# Redesigning a minibinder against an Acinetobacter phage tail assembly protein

The target was a phage tail assembly protein from Acinetobacter, or possibly one domain of it. The binding site was mostly helical, with hydrophobic side chains set among polar and charged ones.

Target sequence: MSIKDLNQENEQKFETPYSLQLIAPVDGPDGGKISHINLQEPTIAEIEVLTTNTQKFNSIKAFQIMLANHSELDVPTIKKIGARDFSAIQKYYDYFFGD

The starting minibinder, 94 residues long: ERERERERERYSRRLSRLLRRLRRHGADAAERFLRALFRGEGGEAARLSRQVIAFVYSGADEFTIEPSLFNAEMIVNINALLIHLKIYLKYHAQ

The binder's fourth helix supplied most of the starting interface, with help from its first helix, its second helix and the loop after it. All structures and outcomes here were computed by a structure prediction model, and none was measured.

Each step made one or more substitutions in the parent sequence, the best design up to that point, and these were discarded unless stated otherwise. Target residues are labelled as such, and all others belong to the binder.

1. The first step put phenylalanine in place of Leu37 and His84, leucine in place of Ala80 and isoleucine in place of His92. Leu37 and Ala80 had met target Ser59, while His84 and His92 hydrogen-bonded to target Thr54 and Thr51, respectively. The variant ranked far worse. Leu80 reached target Ile60 and Phe63, but both histidine hydrogen bonds vanished, a loss that may have outweighed the added hydrophobic contact.

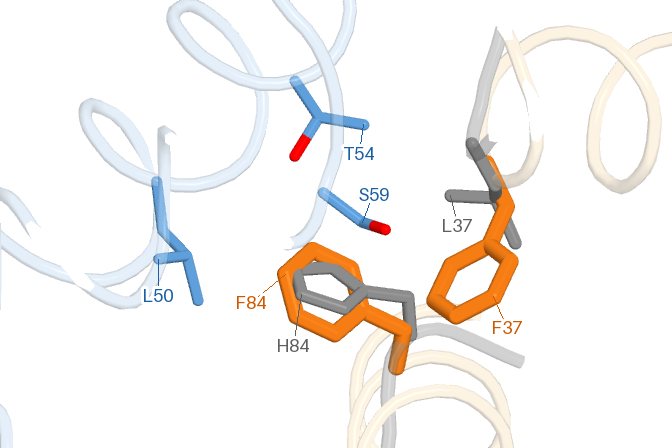
Phenylalanine in place of His84 and Leu37, with old side chains in gray, new ones in orange and target Leu50, Thr54 and Ser59 in blue. Here and below, any dashes link polar atoms that lie close in one sampled model; the description keeps to bonds found in a majority of the models.

2. Tyrosine went in place of Asn77, a fourth-helix residue that only grazed target Ile60. The modelled interface improved, and Tyr77 joined the parent sequence. Its ring rested against that isoleucine, probably covering the hydrophobic side chain better than a small amide could.

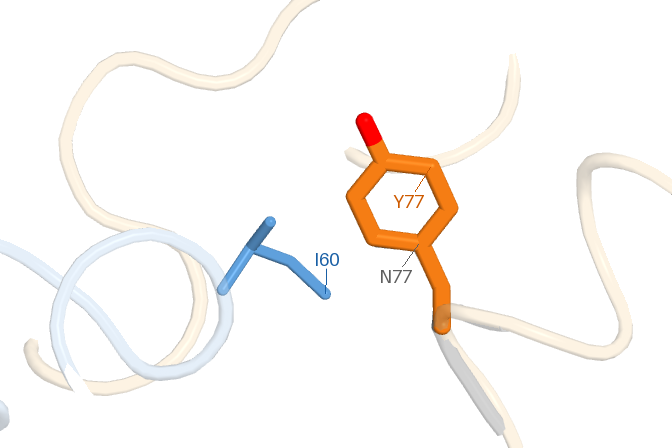
Tyrosine in place of Asn77, beside target Ile60.

3. The fourth helix received isoleucine in place of Val76, lysine in place of Tyr77, serine in place of Asn79 and phenylalanine in place of Ala80. The old residues had touched target Ile60, Ala83, Phe86 and Gln90. This design scored far below the parent sequence. The model could not place it reliably, leaving no contacts to interpret.

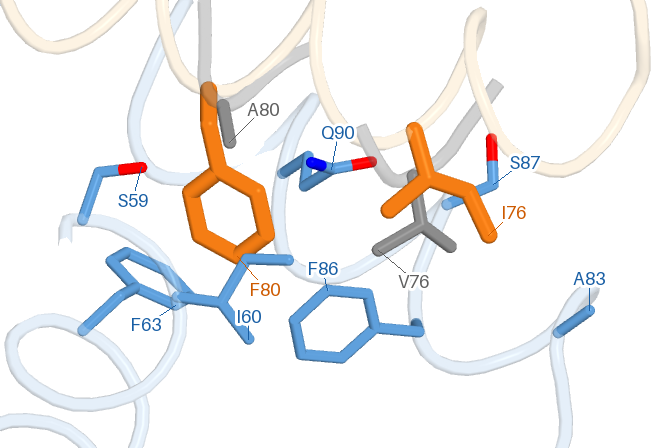
Phenylalanine in place of Ala80 and isoleucine in place of Val76, with target Ile60, Phe63, Phe86 and Gln90.

4. Glutamate was tried in place of Ile75, which brushed target Ser87 and Gln90. The ranking hardly moved, and the parent sequence stayed. Glu75 leaned on target Ser87 and formed a salt bridge with target Lys91, an attraction perhaps offset by the cost of stripping water from the charges.

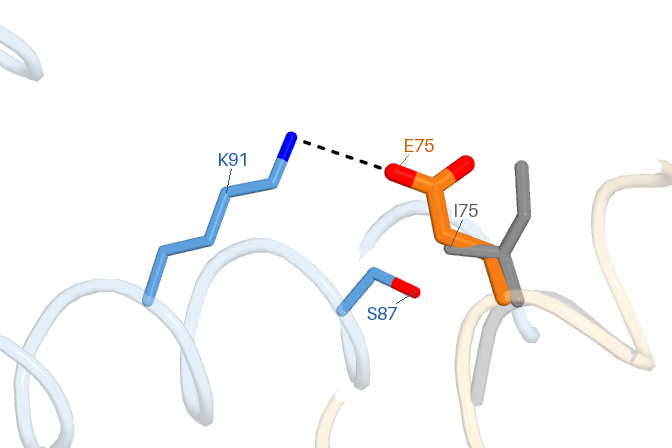
Glutamate in place of Ile75, near target Ser87 and Lys91.

5. Next came histidine in place of Asn79, which lay against target Gln90 and hydrogen-bonded to it. The design was predicted to bind much worse. His79 kept those interactions and also reached target Ser87 and Lys91, so the contacts did not explain the decline.

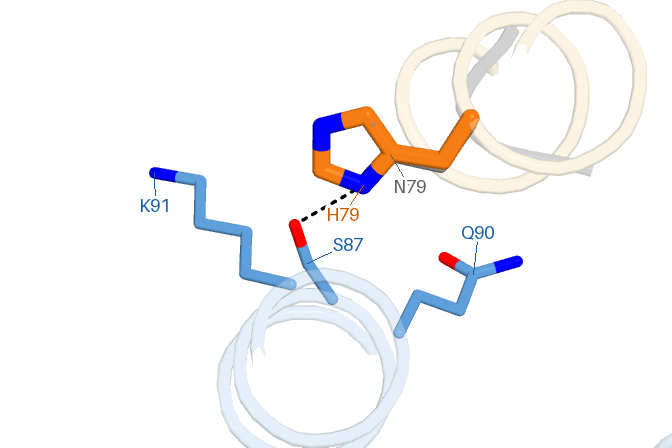
Histidine in place of Asn79, with target Ser87, Gln90 and Lys91.

6. This step combined tyrosine in place of Phe33, arginine in place of Leu37, glutamine in place of Glu73 and leucine in place of Lys86. Phe33 and Glu73 had been peripheral, whereas Leu37 held target Ser59 and Lys86 formed a salt bridge with target Asp94. The result ranked far worse and had no dependable binding geometry. Losing the salt bridge or adding charge at position 37 could have contributed.

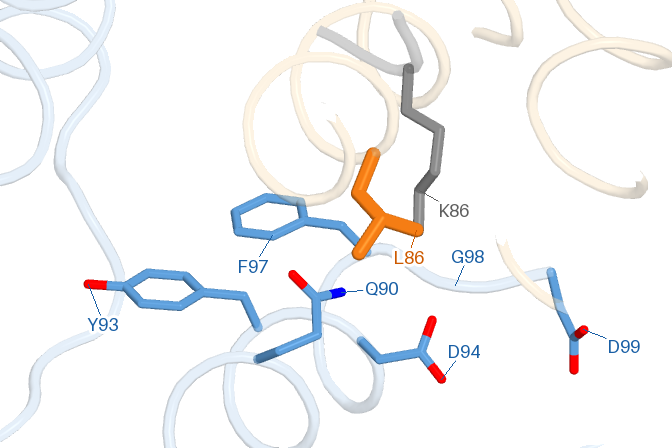
Leucine in place of Lys86, with target Asp94, Phe97 and Gly98.

7. Leucine went in place of Val76 and Tyr91, threonine in place of Tyr77 and methionine in place of His84. The originals had covered target Ile47, Leu50, Ile60 and Phe86, among others. The modelled interface deteriorated sharply. The binder's position became uncertain, and no single substitution could be blamed.

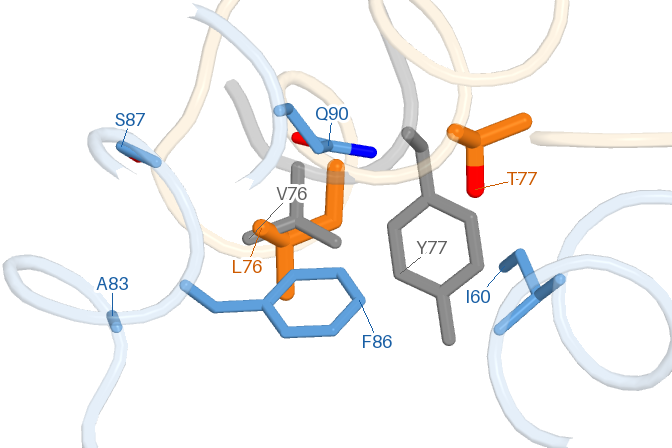
Leucine in place of Val76 and threonine in place of Tyr77, with target Ile60, Ala83 and Phe86.

8. Asparagine was put in place of Leu37, the second-helix residue that rested on target Ser59 and bonded to it through the backbone. The variant scored far below the parent sequence. Asn37 touched target Thr54 instead, and those hydrogen bonds disappeared, as did one from Arg39 to target Asn58. The hydrophobic side chain had probably helped hold this stretch of backbone in position.

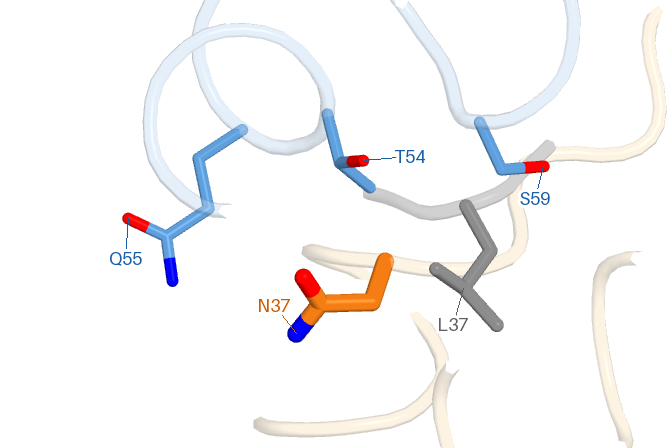
Asparagine in place of Leu37, near target Thr54, Gln55 and Ser59.

9. The substitutions were lysine in place of Arg14, tyrosine in place of Phe33, phenylalanine in place of Tyr77 and serine in place of Asn79. In that order, the old residues had met target Asp94, Gln55 (faintly), Ile60 and Gln90. Predicted binding was far worse, with no trustworthy arrangement of the complex. Each swap was chemically modest, and their effects could not be separated.

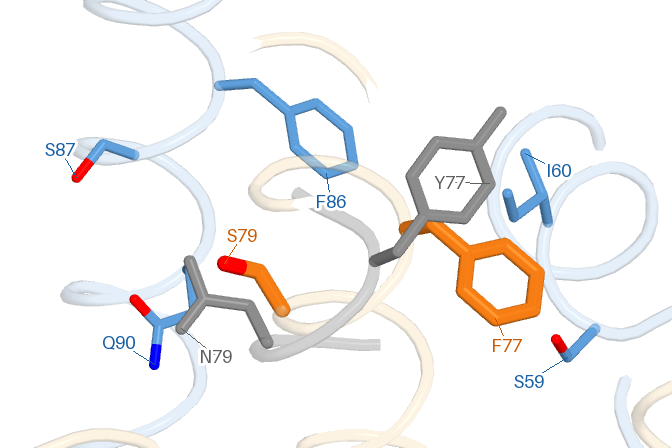
Serine in place of Asn79 and phenylalanine in place of Tyr77, with target Ile60, Ser87 and Gln90.

10. Isoleucine went in place of Arg39, a loop residue that hydrogen-bonded to the target backbone around Phe57. The design ranked much worse. Its own backbone still bonded to target Asn58, which Glu41 now also engaged, but the side-chain hydrogen bonds were gone. That likely mattered, since arginine can donate to backbone carbonyls and a hydrocarbon side chain cannot.

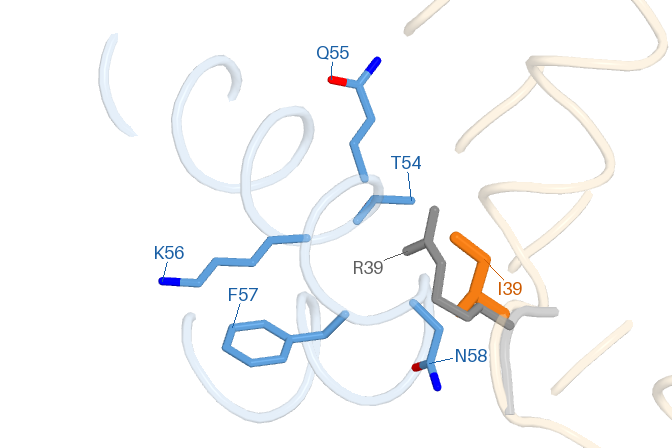
Isoleucine in place of Arg39, with target Gln55, Lys56, Phe57 and Asn58.

11. This variant carried leucine in place of Phe33, glutamine in place of Glu41, phenylalanine in place of Tyr77 and threonine in place of Ile87. The first two had only skimmed the target, while Tyr77 sat on target Ile60 and Ile87 on target Phe97. It scored far below the parent sequence and could not be positioned with confidence. A smaller, more polar neighbor for target Phe97 was one possible cause.

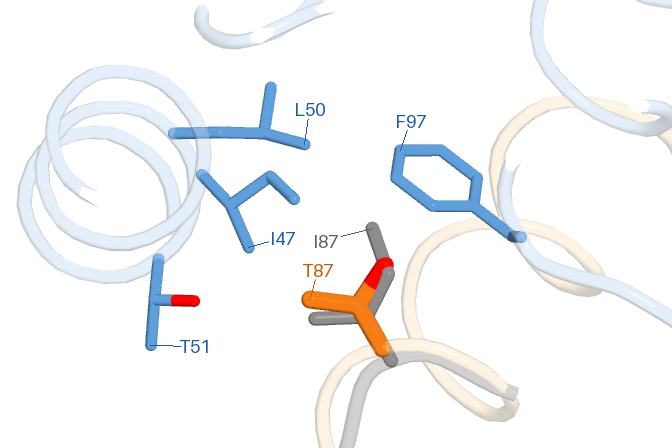
Threonine in place of Ile87, with target Ile47, Leu50 and Phe97.

12. Glutamine went in place of Ala36, glutamate in place of Ile75, asparagine in place of Ala80 and phenylalanine in place of His84. His84 had contacted target Leu50 and Ser59 and hydrogen-bonded to target Thr54, while the others made only glancing contact. The design ranked better, and all four entered the parent sequence. Gln36 bonded to the target backbone at Thr54 and Gln55, Asn80 bonded to target Ser59, Phe84 reached target Phe63, and Glu75 paired with target Lys91. Larger side chains may have filled gaps with suitable chemistry, though only Glu75 had been tested alone, with little effect.

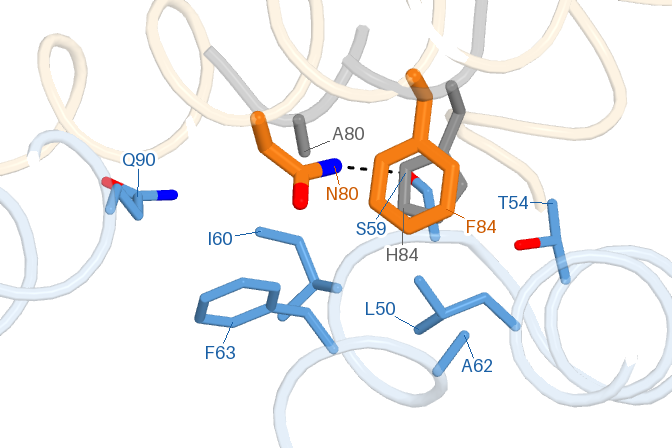
Phenylalanine in place of His84 and asparagine in place of Ala80, with target Leu50, Ser59, Ile60 and Phe63.

13. Lysine was tried in place of Leu18, a first-helix residue without lasting target contact. The modelled interface deteriorated. Lys18 bonded to the backbone of target Asp99, but Tyr91 lost touch with target Ile44. Removing the leucine may have disturbed the binder's own packing.

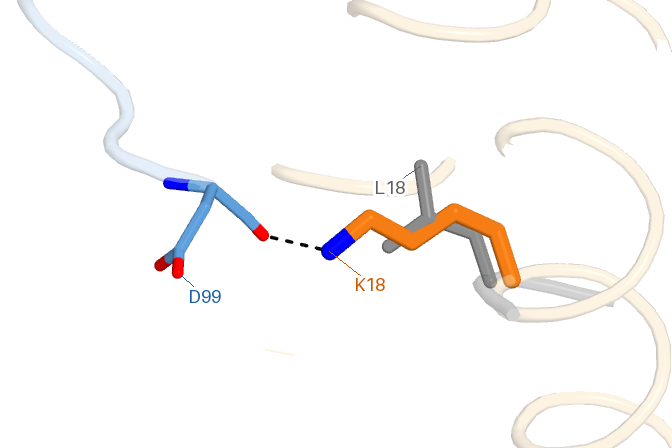
Lysine in place of Leu18, near target Asp99.

14. This step put alanine in place of Gln36, arginine in place of Asn79 and leucine in place of Asn80 and Ile83. The three amides had hydrogen-bonded to the target, and Ile83 lay against target Gln90, Asp94 and Phe97. The variant was predicted to bind far worse. Both leucines reached target Phe63, but the hydrogen bonds from positions 36 and 80 were lost. Arg79 also sat close to target Lys91, whose salt bridges with Glu7 and Glu75 broke, suggesting that charge repulsion played a part.

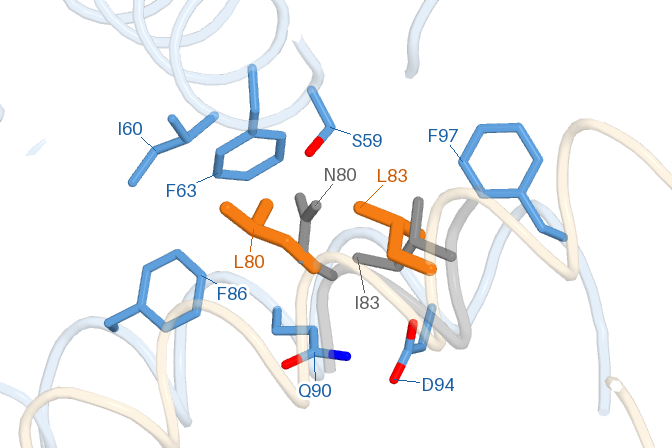
Leucine in place of Asn80 and Ile83, with target Ile60, Phe63, Phe86 and Phe97.

15. Methionine went in place of Val76, which nestled against target Ala83 and Phe86. The result scored below the parent sequence. Met76 kept contact with target Phe86 but traded target Ala83 for Ile60. A compact side chain may suit this spot better than a long, flexible one.

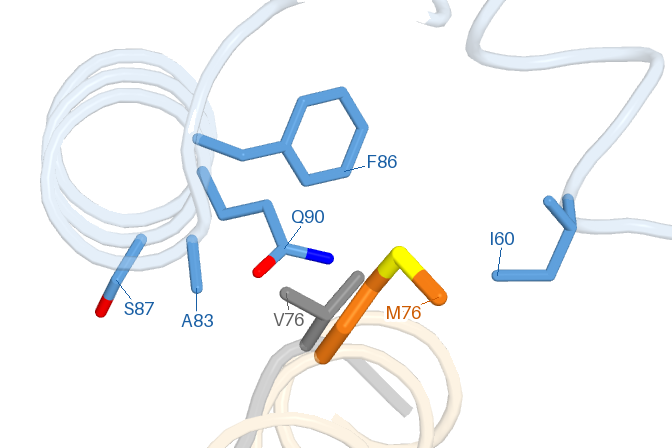
Methionine in place of Val76, with target Ile60, Ala83 and Phe86.

16. Aspartate went in place of Gln36, Glu75 and Asn80, along with isoleucine in place of Leu37. Gln36 had engaged target Thr54 and Gln55, Glu75 target Lys91, and the other two target Ser59. The design ranked worse. Ile37 and Asp80 preserved their contacts, but Asp36 lost the backbone hydrogen bonds and Asp75 the salt bridge. Aspartate was probably too short at both positions, and it lacks glutamine's hydrogen bond donor.

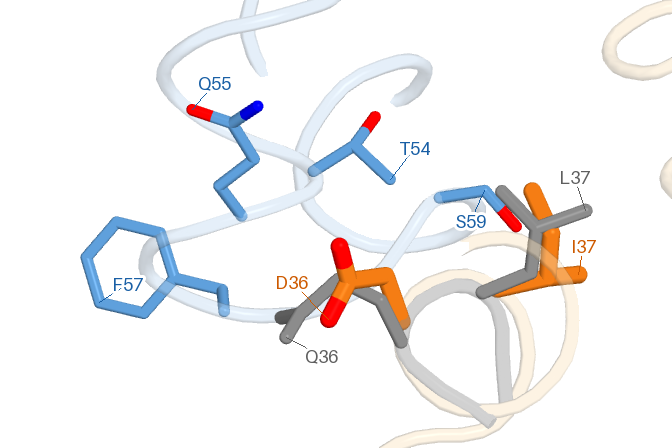
Aspartate in place of Gln36 and isoleucine in place of Leu37, with target Thr54, Gln55 and Ser59.

17. The binder received arginine in place of His25, proline in place of Gly42, glycine in place of Ala45 and alanine in place of Val52. Spread across the first helix, a loop and the third helix, none had consistently touched the target. The variant scored above the parent sequence and replaced it. The new residues also stayed off the interface, so direct contacts did not explain the gain. Glu41 now rested on target Ile60, possibly because the neighboring proline stiffened the loop, although no variant isolated that effect.

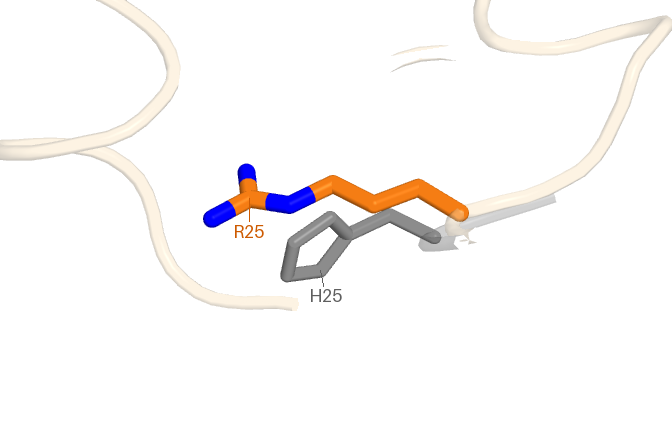
Arginine in place of His25, with no target residue close enough to draw.

18. Glutamate went in place of Gln36, alanine in place of Leu37 and Ile83, and isoleucine in place of Phe84. Their partners had included target Gln55, Ser59, Gln90 and Phe63, respectively. The modelled interface deteriorated greatly. Glu36 could not donate glutamine's hydrogen bonds, Ala37 kept only backbone bonds, Ala83 retained just target Phe97, and Ile84 lost target Leu50 and Phe63. The thinner packing and missing bonds probably both counted.

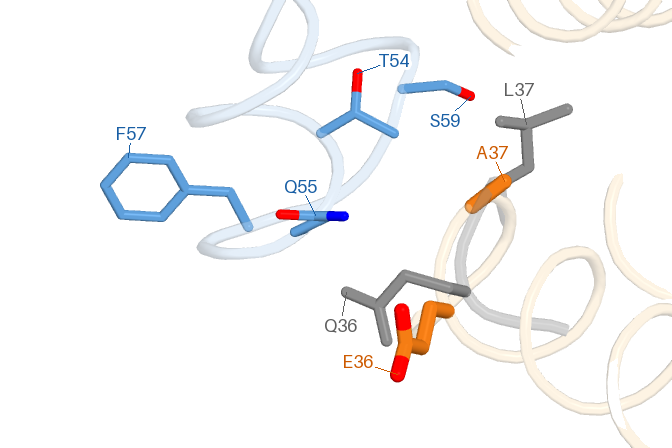
Glutamate in place of Gln36 and alanine in place of Leu37, with target Thr54, Gln55 and Ser59.

19. This step brought glutamine in place of Tyr11, leucine in place of Glu41, serine in place of Phe84 and aspartate in place of His92. Tyr11 and His92 had been marginal, Glu41 hydrogen-bonded to target Asn58, and Phe84 covered target Leu50, Ser59 and Phe63. The design ranked far worse. Leu41 kept contact without the hydrogen bond, Ser84 scarcely reached target Ser59, and the other two made no steady contact. Losing the aromatic ring was a plausible contributor.

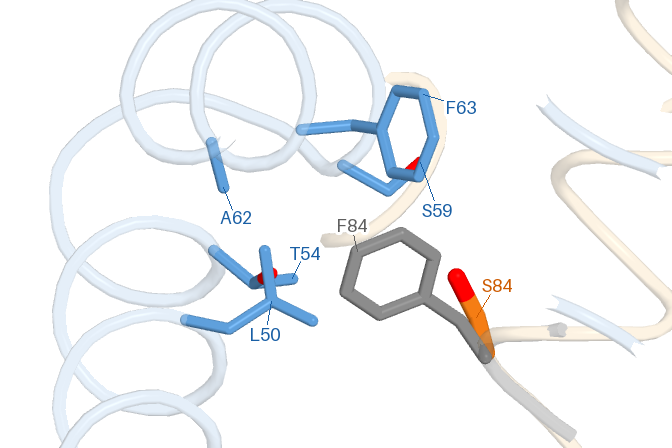
Serine in place of Phe84, with target Leu50, Ser59 and Phe63.

The best design came from step 17 and was predicted to bind far better than the start, with a confidently modelled interface. It carried Tyr77 from step 2; Gln36, Glu75, Asn80 and Phe84 from step 12; and Arg25, Pro42, Gly45 and Ala52 from step 17.

Final sequence: ERERERERERYSRRLSRLLRRLRRRGADAAERFLRQLFRGEPGEGARLSRQAIAFVYSGADEFTIEPSLFNAEMEVYINNLLIFLKIYLKYHAQ

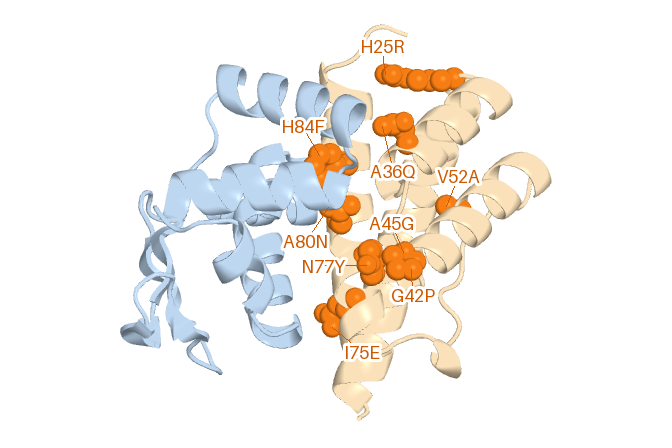
The whole final complex, with the target in pale blue, the binder in pale orange and side chains that differ from the start as orange spheres.

Against this target, the predictions favored a fourth helix with well-fitted hydrophobic side chains: compact Val76 on target Ala83 and Phe86, aromatic Tyr77 on target Ile60, Phe84 on target Leu50 and Phe63, and Ile83 and Ile87 on target Phe97. Only Tyr77 was shown to improve the ranking by itself.

They also favored hydrogen bonds to the target stretch from Thr54 to Ser59, supplied by the side chains of Gln36, Arg39 and Asn80 and the backbone of Leu37. The best design kept a small amide at position 79 and matched the target's charges, with Glu7 and Glu75 facing target Lys91, and Arg14 and Lys86 facing target Asp94.

Single substitutions argued against asparagine at binder position 37, isoleucine at 39, methionine at 76, histidine at 79 and lysine at 18. Less directly, the combined steps suggested avoiding positive charge beside target Lys91, acids at position 36, leucine at 80 and smaller side chains at the hydrophobic contacts.